Mutations in a minibinder against Protein S100-A15A

The target is Protein S100-A15A.

Target sequence: MPDTPVEDSLFQIIHCFHHYAAREGDVETLSLEELKALLLDSVPRFMDTLGRRQPYYITELFRAADKNKDNQICFDEFLYILGKLVKDYHLQFHRQLCAHYCVQHSLY

Starting binder sequence: SEDEIISERISALEEQAREAKRRGDYFAMGLIAFLLSILWTQAAKRGNKENARRVDEIEERLQSN

Predicted complex (target, then binder):
Amino acid sequence: MPDTPVEDSLFQIIHCFHHYAAREGDVETLSLEELKALLLDSVPRFMDTLGRRQPYYITELFRAADKNKDNQICFDEFLYILGKLVKDYHLQFHRQLCAHYCVQHSLY
Amino acid sequence: SEDEIISERISALEEQAREAKRRGDYFAMGLIAFLLSILWTQAAKRGNKENARRVDEIEERLQSN
């Protein structure tokens, strides 16, 4: 049975997660360093558009998603991070407009 | 081939991107942009400049008003 576009998209996300989770330690979870590698090496175009290239942003996402404080991100927690990233991507258009407006007002 | 699979996935996301943008579905647009970035990286690693350029074009359309 051929995969639908939705199934292909889900498989791409799942595969990407497991590719990085399998590198070291628990093969079913991401460490902070594995999450950094995932976002900066596998989705650099997305991260460039988002405009938040500094690792501090990723560290805060990690901490917010690590609900049990074990310094590991399971797939469910990764989905929380993805939702936050996508939400911040949407807000970036507003921030681009706001940055233009704020530059004009910073001369006040 | 792997390049053809990547190319087919880019085409599917291009269609979804056009529809999401037409609807103003900004969450879908962001998710599509995330998926496109994965495909860009795969194309770049394989040295397929045409596929990488196609992703760049789709992303530009998603970011335009």

All structures and binding changes here are computed by a model, not measured.

Step 1. Mutating the binder from Y to K at position 26 and F to M at position 27 is predicted to be strongly deleterious. The original rings, on helix 2, rest against target H90 and V86, respectively. The variant has no reliable placement, so flexible chains may be poor substitutes. The starting design remains the current lead.

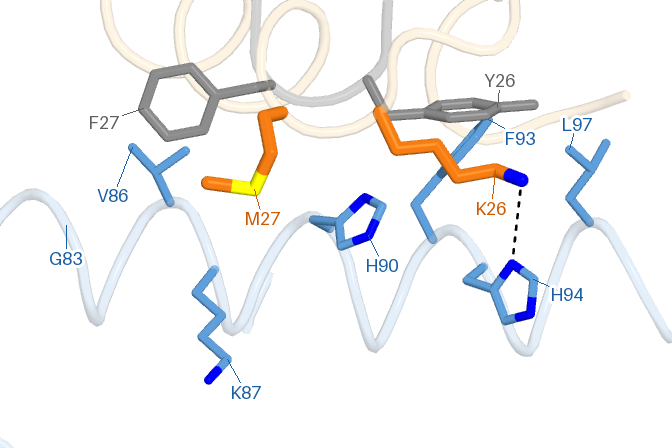
Y to K at position 26 and F to M at position 27 near target V86 and H90, with old side chains gray, new ones orange and target residues blue. In every panel, a dashed line is a polar contact in that particular model; the description keeps to bonds found in a majority of the models.

Step 2. With A to I at position 33, I to M at position 38 and W to F at position 40, the design is predicted to bind far worse. In the current lead, A33 meets target F46 and Y89, I38 meets target C16 and V43, and W40 meets target P44 and R45. Crowding by the branched isoleucine at position 33 is one possible cause.

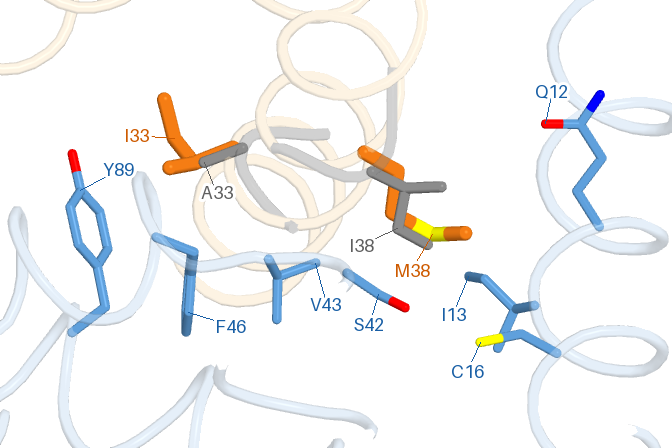
A to I at position 33 and I to M at position 38 near target C16, F46 and Y89.

Step 3. L to I at position 31, A to K at position 33 and F to W at position 34 are predicted to be highly deleterious. Binder L31 only grazes the target, whereas F34 nestles among target V43, F46 and L82. This nonpolar patch may accommodate a larger ring or a neighboring charge poorly.

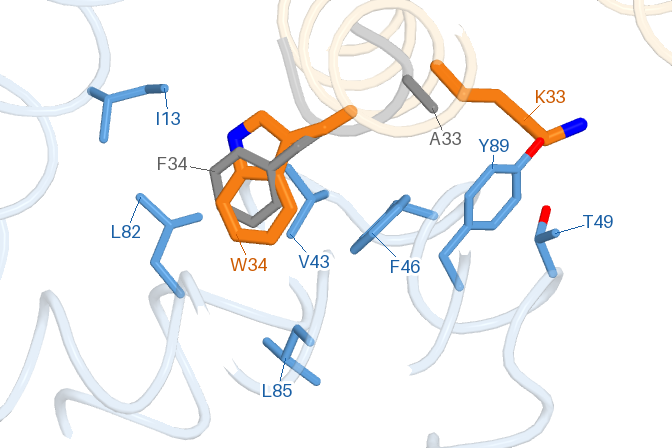
A to K at position 33 and F to W at position 34 near target F46 and L82.

Step 4. Combining F to S at position 27 with L to S at position 35 is predicted to be deleterious. The original residues cover target V86 and target S9 and I13, respectively. Small, polar serines probably leave these surfaces exposed.

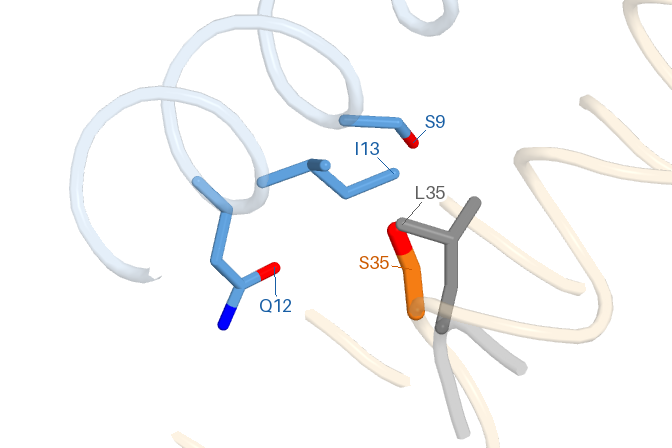
L to S at position 35 near target S9, Q12 and I13.

Step 5. A variant with Q to E at position 16 and Y to F at position 26 is predicted to bind much worse. Binder Q16 skims target P5, and binder Y26 leans on target H90. The mutations add a charge and remove a hydroxyl, but these contacts do not explain so large a loss.

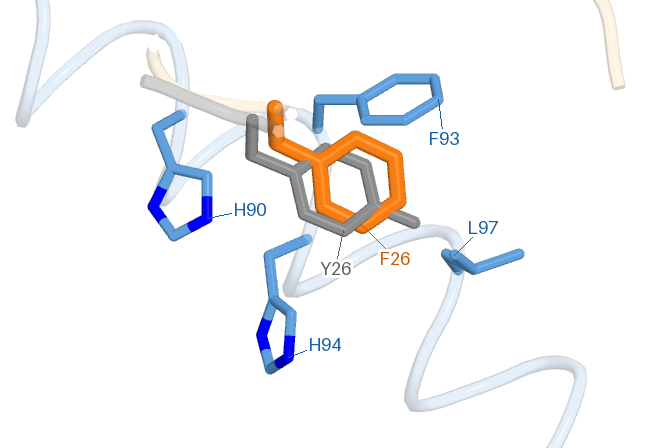
Y to F at position 26 near target H90 and H94.

Step 6. R to V at position 9, T to D at position 41 and D to Q at position 56 are predicted to be severely deleterious. The original residues respectively touch target Q12, hydrogen-bond to the target S42 backbone and form a salt bridge with target R45. Aspartate cannot donate a hydrogen bond as threonine can, and glutamine is uncharged, so both polar links may suffer.

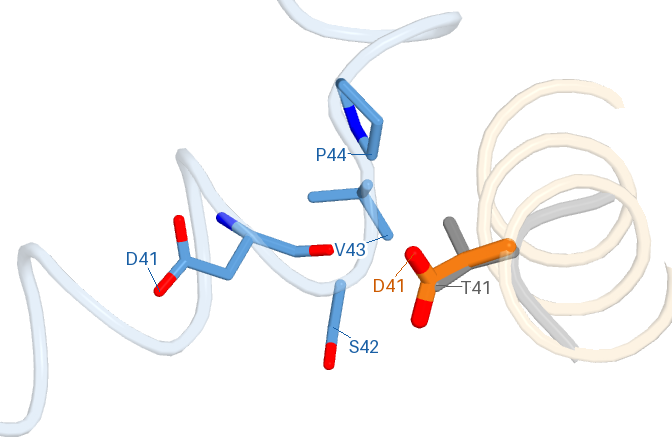
T to D at position 41, overlaid on the earlier pose near target S42.

Step 7. A to G at position 12, Y to W at position 26 and A to M at position 52 are predicted to be beneficial. The broader ring of binder W26 keeps target H90 and also reaches V86 and K87, plausibly contributing to the gain. Position 12 loses target P5, and position 52 still lacks a steady contact. Elsewhere, binder L31 gains target L82, while binder W40 loses target P44. This variant becomes the current lead.

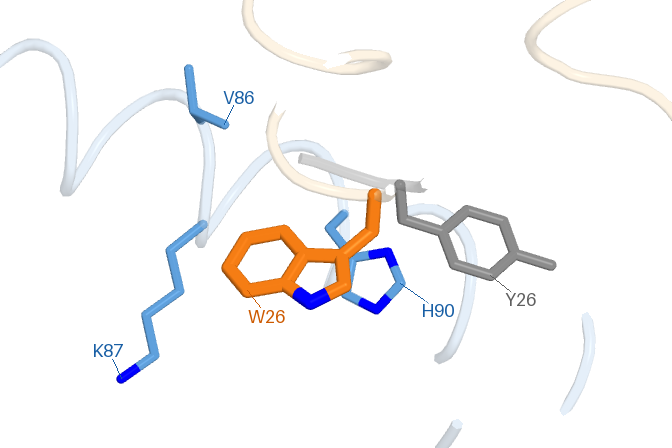
Y to W at position 26 near target V86, K87 and H90.

Step 8. The pair W to F at position 40 and E to D at position 59 is predicted to be neutral. The smaller ring still lies against target R45, and the shorter acid keeps its salt bridge there. Binder M29 gains target H94, while binder Q63 loses its hydrogen bond to target T49. The variant is set aside.

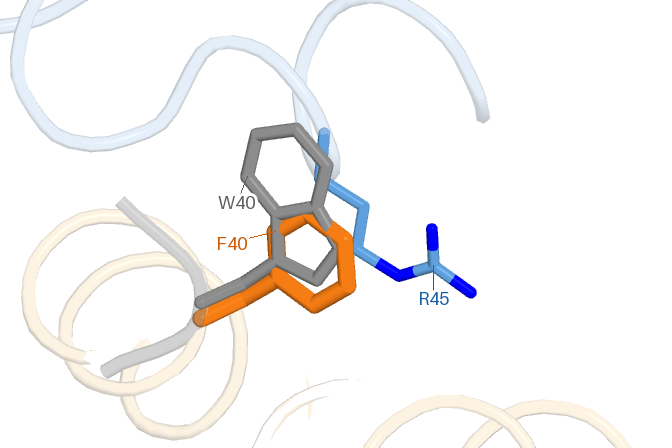
W to F at position 40 beside target R45.

Step 9. Given F to Y at position 34, L to A at position 35 and I to S at position 38, the design is predicted to bind far worse. The original residues together cover a largely nonpolar target surface including I13, C16, V43 and F46. Shortening two side chains and adding hydroxyls probably spoils that fit.

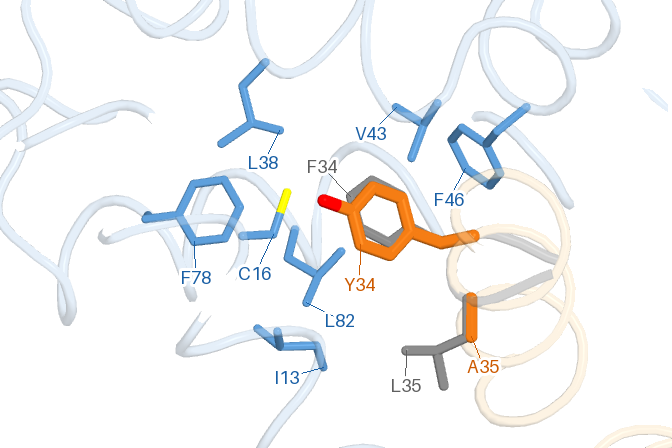
F to Y at position 34 and L to A at position 35, overlaid on the earlier pose near target I13 and F46.

Step 10. G to F at position 30 and Q to D at position 63 are predicted to be strongly deleterious. Binder G30 lies close to target F46, V86 and Y89, where a ring may not fit. Binder Q63 hydrogen-bonds to target T49 and touches target F93, which a shorter aspartate might not reach.

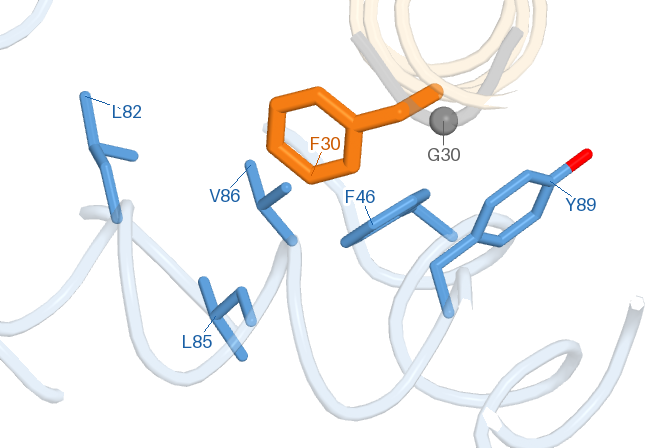
G to F at position 30 near target F46, V86 and Y89.

Step 11. With S to D at position 37, I to M at position 38 and Q to H at position 63, the design is predicted to bind better. Binder D37 retains hydrogen bonds to the target backbone at R45 and F46, loses the one at V43, and adds a salt bridge to R45. The longer binder M38 reaches target Q12 as well as C16 and V43. Binder H63 hydrogen-bonds to target Y89 instead of T49. Any of these could contribute, and all three enter the current lead.

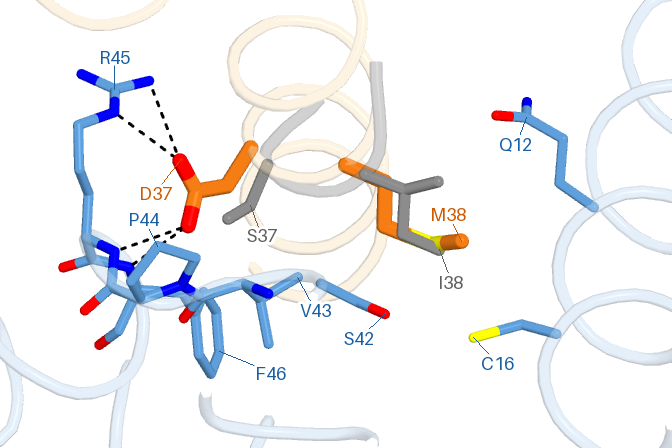
S to D at position 37 and I to M at position 38 near target Q12, R45 and F46.

Step 12. L to T at position 13 and F to Y at position 34 are predicted to be highly deleterious. Binder L13 only brushes target S9, while binder F34 now sits among target L39, V43, F46 and L82. Burying a hydroxyl there is a likely cost, though its effect is not isolated.

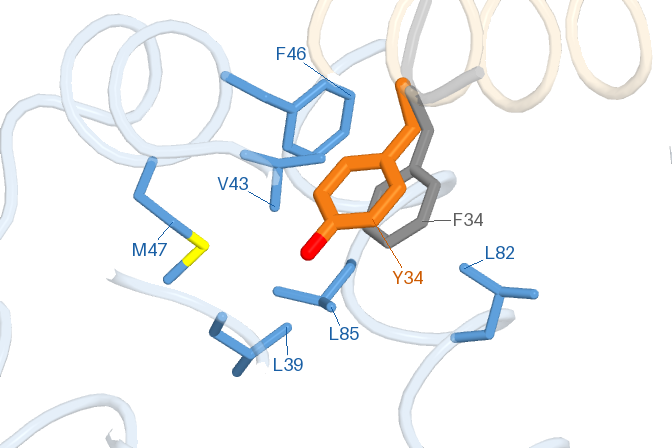
F to Y at position 34, overlaid on the earlier pose near target L39, F46 and L82.

Step 13. A design carrying Q to E at position 16, F to Y at position 34 and M to S at position 38 is predicted to bind much worse. Binder Q16 now rests on target P5, where a charge may be unwelcome. Tyrosine again brings polarity to the nonpolar pocket, and serine probably cannot span target Q12, C16 and V43.

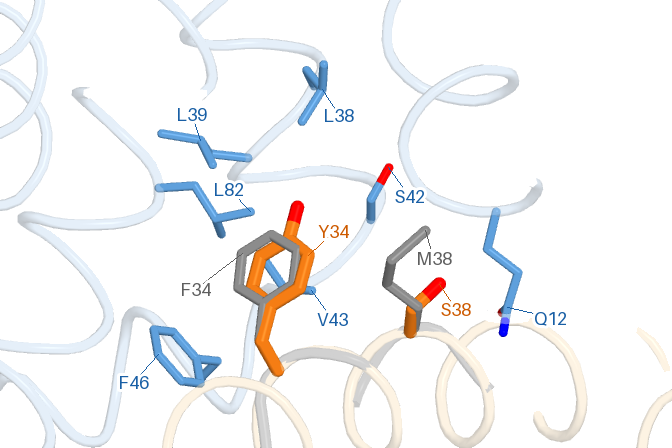
F to Y at position 34 and M to S at position 38, overlaid on the earlier pose near target Q12 and V43.

Step 14. L to M at position 13, D to L at position 37 and N to I at position 65 are predicted to be severely deleterious. Binder positions 13 and 65 have only marginal contacts. Suspicion therefore falls on binder L37, whose side chain can neither pair with target R45 nor accept backbone hydrogen bonds.

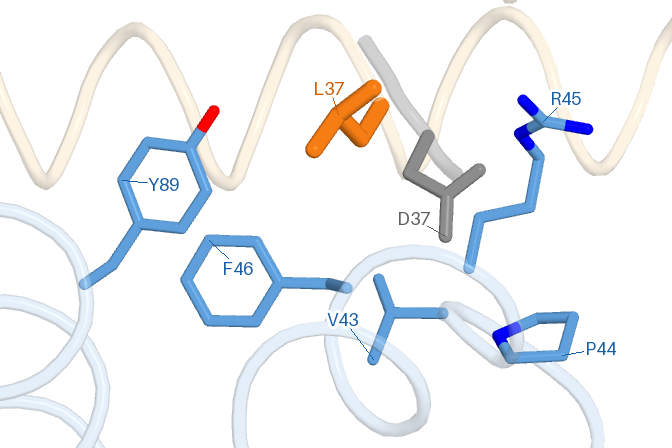
D to L at position 37 near target R45 and F46.

Step 15. Together, W to N at position 26, V to G at position 55 and E to L at position 59 are predicted to be neutral. Binder N26 hydrogen-bonds to target H90, and binder F27 gains target G83. These may offset the lost contact with target K87 and the loss of a salt bridge and a glancing contact at target R45. The current lead is unchanged.

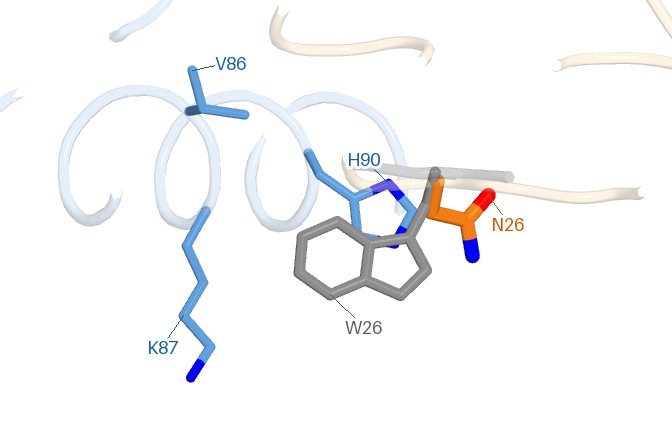
W to N at position 26 near target K87 and H90.

Step 16. After R to Y at position 9, L to F at position 35 and D to L at position 37, the design is predicted to bind far worse. Leucine again removes the polar links to target R45 and F46. The new rings may also crowd target Q12, S9 and I13, which their predecessors touch.

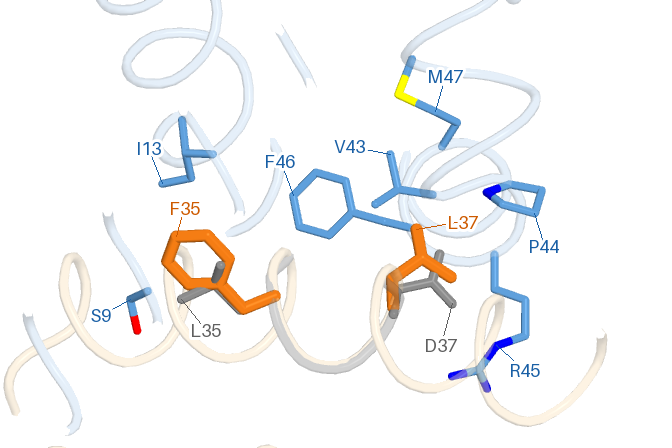
L to F at position 35 and D to L at position 37, overlaid on the earlier pose near target I13 and R45.

Step 17. F to Y at position 27 and D to N at position 37 are predicted to be strongly deleterious. Binder Y27 keeps target V86 and adds K87. Binder N37 hydrogen-bonds to target R45 but lacks the salt bridge and backbone bonds, and contacts with target P5, L39 and L82 also disappear. The neutral amide may anchor helix 2 less well.

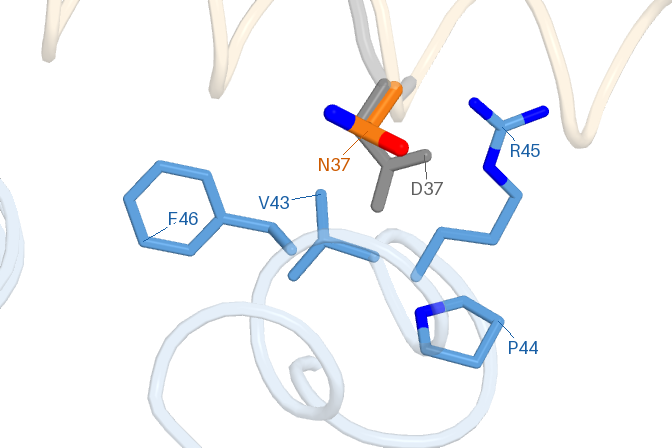
D to N at position 37 near target R45 and F46.

Step 18. Q to L at position 16 and W to F at position 40 are predicted to be beneficial. Binder L16 covers target V6 as well as P5, binder F40 keeps target R45, and binder F27 gains target G83. Since F40 belongs to the neutral pair in step 8, the added nonpolar packing by leucine is the likelier cause. Both mutations join the current lead.

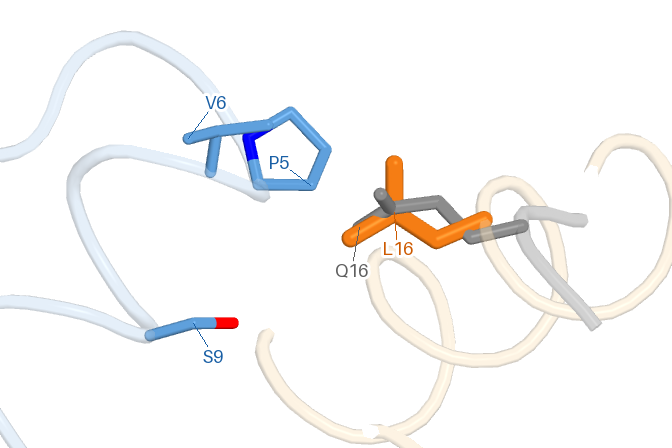
Q to L at position 16 near target P5 and V6.

Step 19. G to R at position 30, A to G at position 33 and F to M at position 34 are predicted to be highly deleterious. Arginine may be too bulky beside target V86, glycine removes the methyl facing target F46 and Y89, and methionine may fill the pocket around target L82 poorly. None is retained.

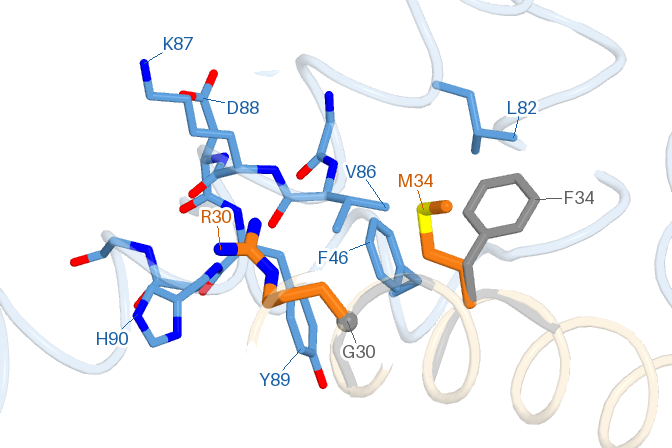
G to R at position 30 and F to M at position 34, overlaid on the earlier pose near target F46 and V86.

The best design combines steps 7, 11 and 18. It has a confidently modelled interface and is predicted to bind far better than the start.

Final binder sequence: SEDEIISERISGLEELAREAKRRGDWFAMGLIAFLLDMLFTQAAKRGNKENMRRVDEIEERLHSN

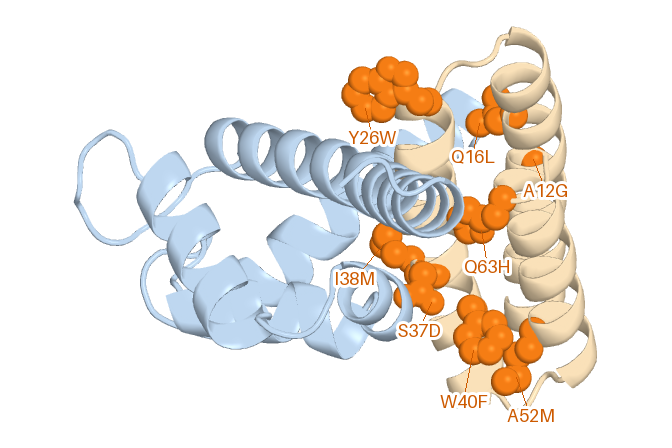
The final complex, with the target pale blue, the binder pale orange and mutated side chains as orange spheres.

The predictions favor a nonpolar face on binder helix 2: F34 in the pocket of target L39, V43, F46 and L82, flanked by binder F27, L31, L35 and methionine or isoleucine at position 38. They favor small residues at positions 30 and 33. At position 37 they favor a side chain that hydrogen-bonds to the target backbone at R45 and F46, as serine and aspartate do, with aspartate also pairing with R45.

At the edges, the favored binder places L16 on target P5 and V6, T41 at the target S42 backbone, H63 at target Y89, and a ring at position 40 and acids at 56 and 59 around target R45. Positions 26 and 59 appear to allow some variation. Because mutations always come in groups, individual preferences are inferred, but the predictions argue against bulk at positions 30 and 33, replacing F34, small residues at 35 and 38, leucine or asparagine at 37, and glutamate at 16.